Changing a nanobody against a YdhG-like protein

The target is a YdhG-like domain-containing protein from Bacillota, possibly a single domain of it: MVKTTYRTIQDYVQGCDEEYRGRIQDILSICRELVPDAEEKISWGLPTFLYHGYLVQVGQCKGYIGFYPGDDAIREFQEELASYKCTKTAIHLPLHEKLPLALIRRILIFCKEYNETHD

The starting binder is this nanobody: QVQLQESGGGLVQAGGSLRLSCATSTHISRLVDMAWFRQAPGKEREFVAVLNWFRGLTDYANSVKNRFTISRDNAKNTVYLQMNSLKPEDTAVYYCAAATSGDTSTSPSEYDNWGQGTQVTVSS

The site runs from the target's Trp44 loop, past Tyr54 and the adjoining strands, to a helix carrying Asn115. The binder surrounds Trp44 with Asp33, Val50, Asn52, Leu57 and Thr104, while its Arg55 hydrogen-bonds to the target's Gln57. All structures and outcomes here are computed predictions, not measurements. Numbering is sequential along each chain, with no antibody scheme, and every change is to the binder.

We begin with p.Val32Ala/p.Thr104Ser. In CDR1, Val32 rests on the target's Tyr54; in CDR3, Thr104 packs against and hydrogen-bonds to Trp44. The predicted verdict is inconsequential, so the starting design stays. The smaller side chains keep both packing contacts, though the hydrogen bond goes, and binder Arg30 gains contacts with the target's Leu55 backbone and Cys111. The trimming seems tolerated.

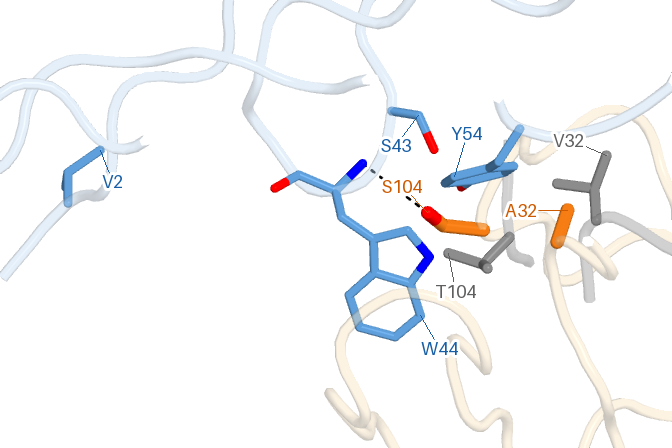
Close-up of p.Val32Ala/p.Thr104Ser by target Tyr54 and Trp44, with old side chains gray, new ones orange and target residues blue. Each close-up shows one of several predicted models, with close polar atoms joined by dashes; some don't hold up in repeat predictions, and the text doesn't count them.

In p.Ile28Arg/p.Asp103Gly, the old CDR1 isoleucine has no steady contact, and the CDR3 aspartate only grazes target residues Lys41 to Ser43. Against the starting design, the variant is the better predicted binder, and both changes are carried forward. Arg28 just brushes the target's Tyr114, while the backbones of binder Gly103 and Ser101 hydrogen-bond to Ser43 and Lys41. Glycine may let CDR3 settle against that strand, but neither change is tested alone.

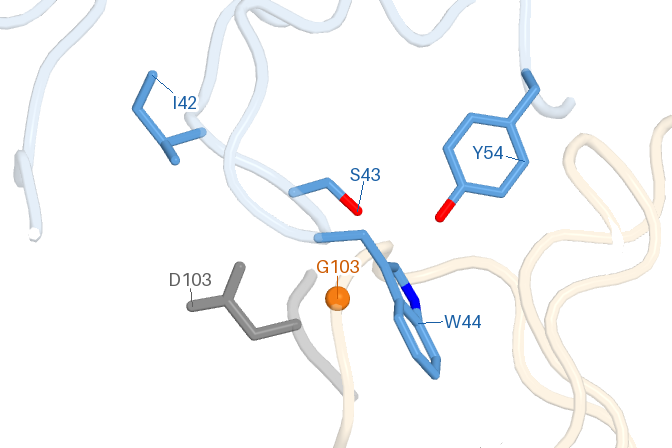
Close-up of p.Asp103Gly with target Ile42, Ser43, Trp44 and Tyr54.

Next, p.Leu57Trp enlarges a CDR2 side chain that lies against the target's Trp44. This is expected to weaken the complex greatly, and Leu57 stays. The variant has no reliable pose, so crowding by a second indole is only a guess.

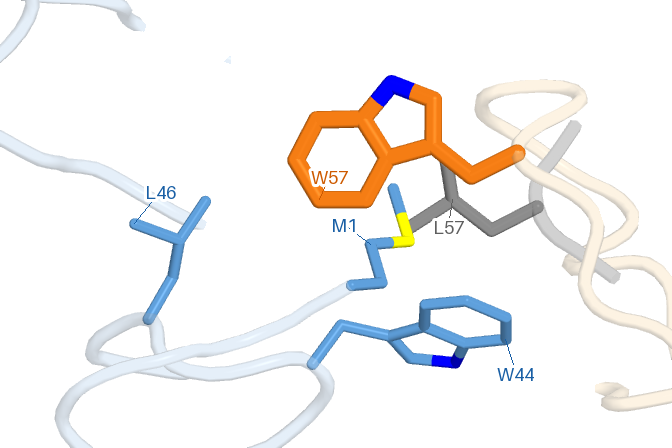
Close-up of p.Leu57Trp with target Met1, Trp44 and Leu46.

The variant p.Thr100Ile/p.Ser101Ala removes the hydroxyls from CDR3's Thr100, which has no steady contact, and Ser101, whose backbone bonds to the target's Lys41. It makes the binder less sticky in the prediction and is dropped. Ile100 finds no partner, and the bonds to Lys41 and Ser43 both disappear. The polar side chains may help shape the loop.

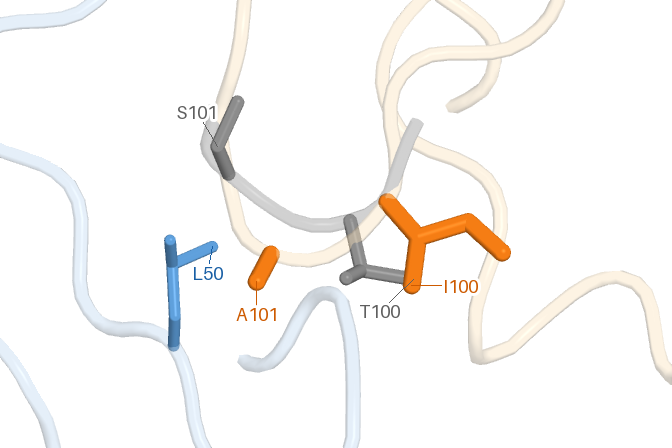
Close-up of p.Thr100Ile/p.Ser101Ala with target Leu50.

With p.Thr104Leu, the residue replaced is a threonine packed against the target's Trp44. The computed effect is strongly detrimental, so threonine stays. Leu104 makes no steady contact, binder Arg55 loses its bond to Gln57, and binder Phe54 leaves Tyr68 and Pro69. The longer side chain probably fits poorly here, disturbing CDR2 as well.

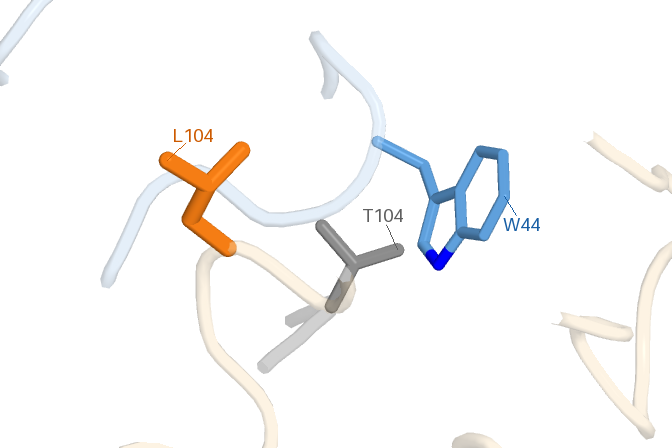
Close-up of p.Thr104Leu with target Trp44.

Now take p.Arg30His/p.Ser101Ala. At this stage CDR1's Arg30 forms a salt bridge with the target's Asp72, bonds to the backbone of Tyr54, Leu55 and Pro69, and lies against Cys111 and Tyr114; Ser101 bonds to Lys41. The best design so far remains the better predicted binder. Ala101 keeps its backbone bond, but His30 merely skims the target's His52, His118 and Asp119. Losing the arginine's network is a plausible cause, though the two changes are not separated here.

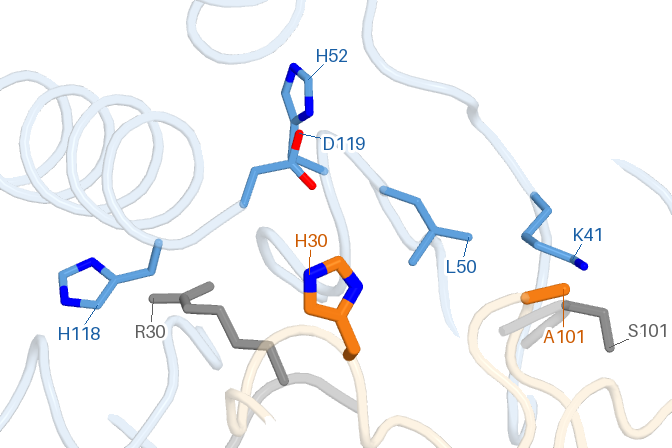
Close-up of p.Arg30His/p.Ser101Ala with target Lys41, Leu50, His52, His118 and Asp119, the old binder laid onto the new pose.

In p.Leu57Ile/p.Thr104Ile, both old residues press on the target's Trp44. The pair is expected to weaken the complex severely and is set aside. Both isoleucines still reach Trp44, but the pose shifts and binder Arg55 again loses Gln57, while binder Arg28 gains a salt bridge to Asp71. Side-chain shape around the tryptophan seems to matter more than hydrophobicity alone.

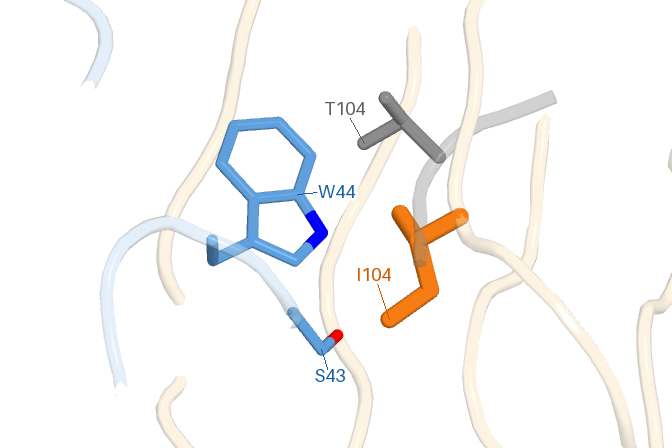
Close-up of p.Thr104Ile with target Ser43 and Trp44.

For p.Val32Ala/p.Phe54Leu, Val32 by now has no steady contact, while CDR2's Phe54 spreads over the target's Tyr54, Val56, Gln57 and Tyr68 to Gly70. The modelled binder becomes stickier, and this is the new best design so far. Leu54 covers less, packing against Tyr54 and Gln57, and Ala32 grazes Tyr54. Binder Leu31 now forms a backbone-to-backbone hydrogen bond with Tyr54 and leans on Tyr114, although binder Arg30 ends up near the like-charged Arg75. Together, the smaller side chains may let CDR1 sit closer.

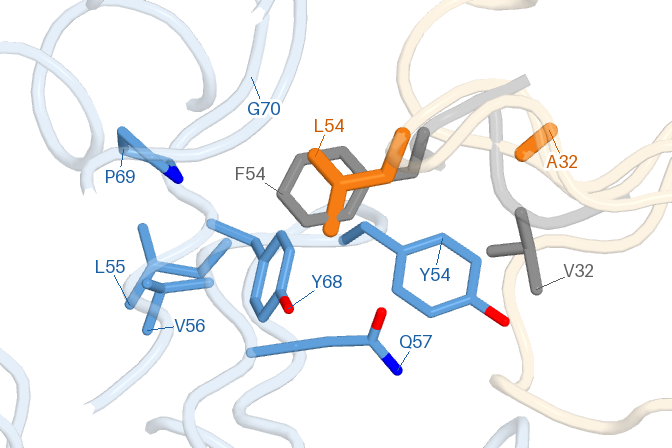
Close-up of p.Val32Ala/p.Phe54Leu with target Tyr54 to Gln57 and Tyr68 to Gly70.

The variant p.Ala32Ile/p.Ser101Ala alters that lightly touching alanine and the serine bonded to the target's Lys41. The predicted verdict is highly detrimental, and neither change is kept. Ile32 still only grazes Tyr54. The Lys41 bond is lost, as are those from binder Gly102 to Ser43 and from framework Asn74 to Asp71. The added bulk apparently buys no packing and may displace its neighbors.

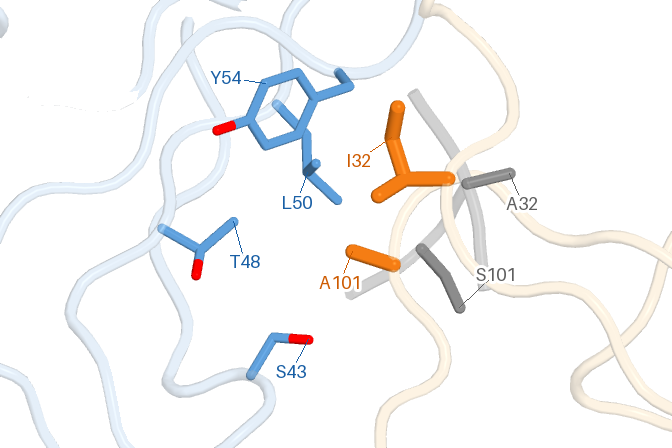
Close-up of p.Ala32Ile/p.Ser101Ala with target Ser43, Thr48, Leu50 and Tyr54, the old binder laid onto the new pose.

Then comes p.Ser101Ala alone, at the same backbone contact with the target's Lys41. Of the two designs, the best so far is predicted to bind better, so serine stays. The Lys41 bond goes, along with binder Leu31's hold on Tyr54 and Tyr114. Alanine has the same backbone and keeps the Lys41 bond in an earlier variant, so the hydroxyl probably acts indirectly, by steadying the loop. The milder loss here also suggests that Ile32 adds a cost of its own.

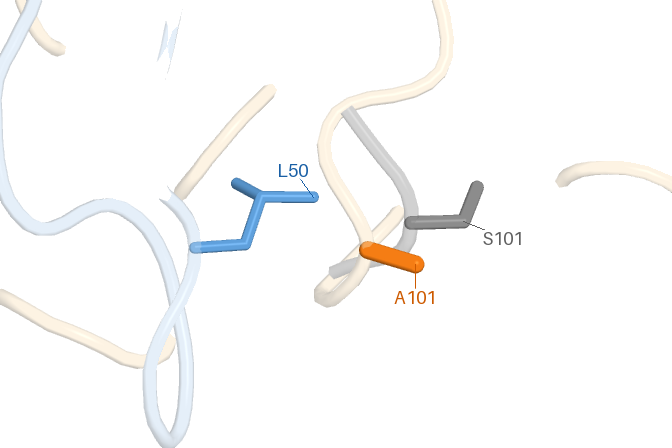
Close-up of p.Ser101Ala with target Leu50.

In p.Leu54Phe/p.Ser101Ala, the serine change is joined by the return of phenylalanine, replacing a leucine seated on the target's Tyr54 and Gln57. We expect a much weaker complex, and the variant is dropped. The pose shifts, Phe54 trades Gln57 for Gly70, and binder Leu31 loses Tyr54 and Tyr114, although Ala101 keeps the Lys41 bond. The loss exceeds that of p.Ser101Ala alone, which argues for leucine at 54 in this background.

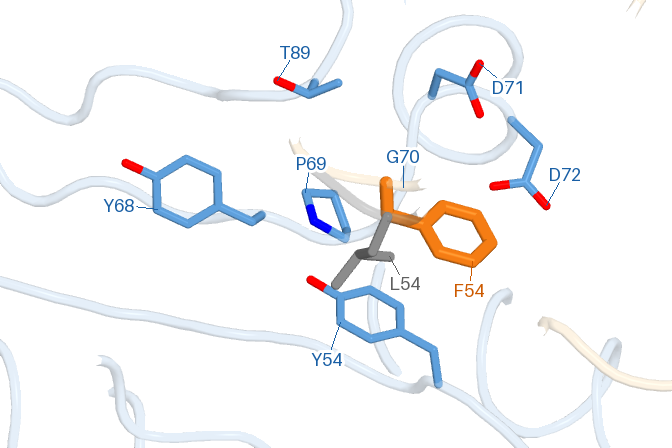
Close-up of p.Leu54Phe with target Tyr54, Tyr68 to Asp72 and Thr89.

The single change p.Thr100Ile replaces a threonine that now sits against the target's Gly53. It renders the binder less sticky in the prediction, so Thr100 remains. Ile100 hardly reaches Gly53, and binder Gly102 loses its bond to Ser43; a new salt bridge from framework Arg72 to the target's Asp71 does not compensate. Again, a small polar residue seems to suit the shape of CDR3.

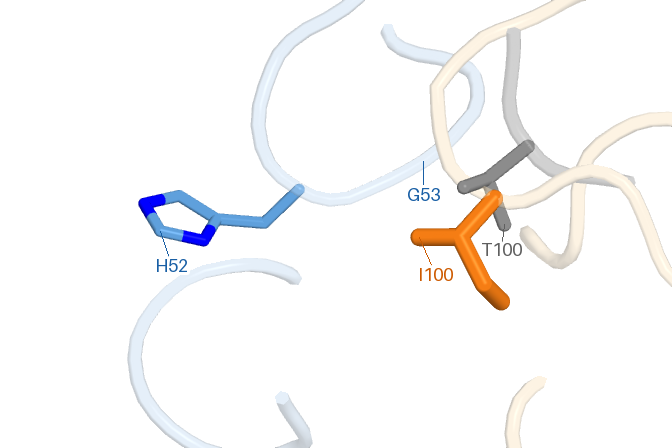
Close-up of p.Thr100Ile with target His52 and Gly53.

With p.Asp33Leu we reach a CDR1 carboxylate that hydrogen-bonds to both Trp44 and Tyr54 of the target. The computed verdict is severely detrimental, and the aspartate stays. No trustworthy pose emerges, but leucine cannot accept hydrogen bonds from an indole NH or a phenolic hydroxyl, which likely explains the loss.

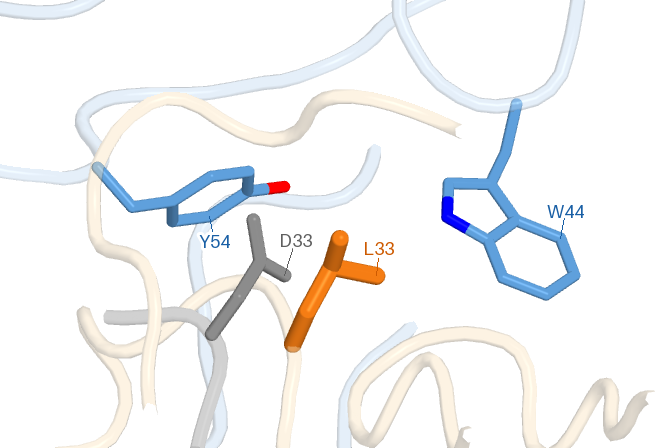
Close-up of p.Asp33Leu with target Trp44 and Tyr54.

In p.Arg30Lys/p.Gly102Leu, the old arginine pairs with the target's Asp72 close to Arg75, and the glycine backbone bonds to Ser43. The best design so far is by far the better predicted binder and is retained. Lys30 moves to Asn115, His118 and a salt bridge with Asp119, Leu102 loses the Ser43 bond, and binder Leu31 comes away from Tyr54, Tyr114 and Asn115. Both loops appear unseated, so the blame cannot be divided.

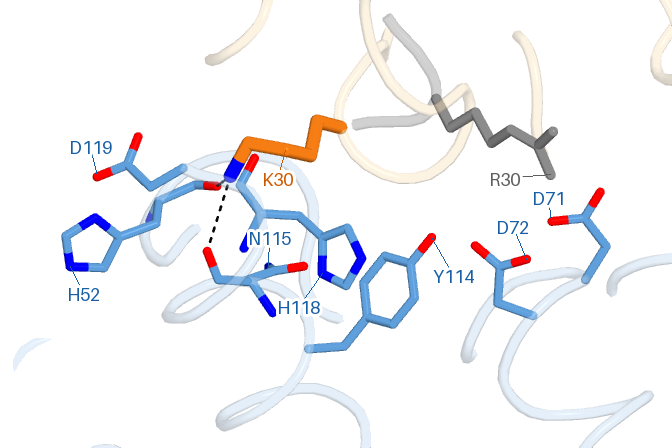
Close-up of p.Arg30Lys with target His52, Asp71, Asp72, Tyr114, Asn115, His118 and Asp119.

Next is p.Arg30His alone, replacing that same arginine near the target's Asp72 and Arg75. It is expected to strengthen the complex and is carried forward. His30 hydrogen-bonds to Asp72, and, being mostly neutral, probably avoids repulsion from Arg75. Its earlier pairing with p.Ser101Ala included a change that is costly in this later background, and came when Arg30 had a richer network to lose.

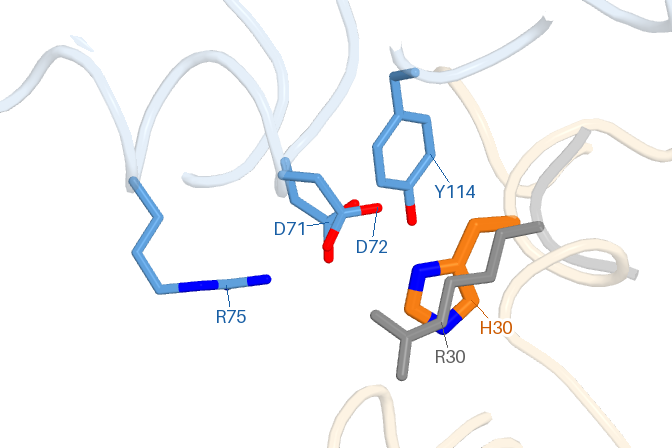
Close-up of p.Arg30His with target Asp71, Asp72, Arg75 and Tyr114.

The change p.His30Pro replaces the histidine bonded to the target's Asp72. It leaves the modelled binder far less sticky, and histidine stays. There is no dependable pose to inspect, but proline cannot donate that bond and may distort the backbone beside binder Leu31.

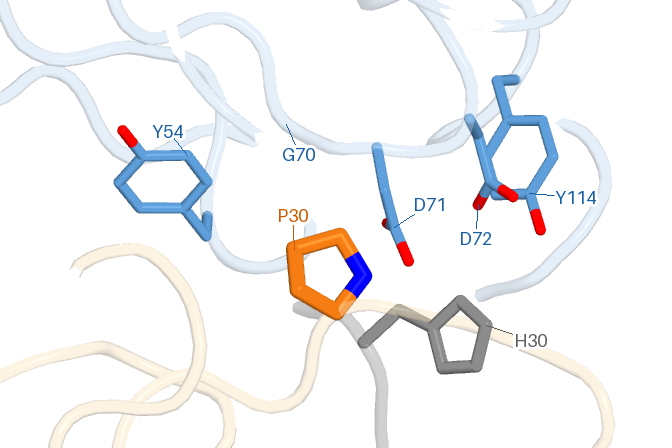
Close-up of p.His30Pro with target Tyr54, Gly70 to Asp72 and Tyr114.

The best design overall carries p.Ile28Arg/p.Arg30His/p.Val32Ala/p.Phe54Leu/p.Asp103Gly and is predicted to bind far better than the start, with a confidently modelled interface: QVQLQESGGGLVQAGGSLRLSCATSTHRSHLADMAWFRQAPGKEREFVAVLNWLRGLTDYANSVKNRFTISRDNAKNTVYLQMNSLKPEDTAVYYCAAATSGGTSTSPSEYDNWGQGTQVTVSS

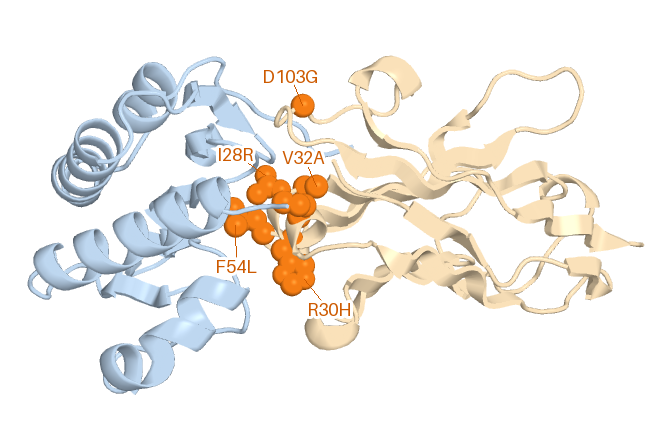
The final complex, with the target pale blue, the binder pale orange and side chains that differ from the start as orange spheres.

The predictions favor a binder that fits closely around the target's Trp44 and Tyr54. Binder Asp33 supplies a hydrogen-bond acceptor for both, while Val50, Asn52, Leu57 and a small polar residue at 104 enclose the tryptophan. Arg55, never varied, bonds to the Trp44 backbone and Gln57. Leucine at 54 and alanine at 32 appear to let Leu31 pair with the Tyr54 backbone and pack against the helix at Tyr114 and Asn115. In that setting, position 30 does best with histidine, which bonds to Asp72 without bringing a full positive charge near Arg75. Arg28 lies against His118 and Asp119, though its own contribution is untested.

In CDR3, the predictions favor Thr100, Ser101 and glycines at 102 and 103, with the loop's backbone bonding to the target's Lys41 and Ser43. They disfavor proline at 30, hydrophobic replacements at 33, 100, 101 and 104, and extra bulk at 32, 54 and 57.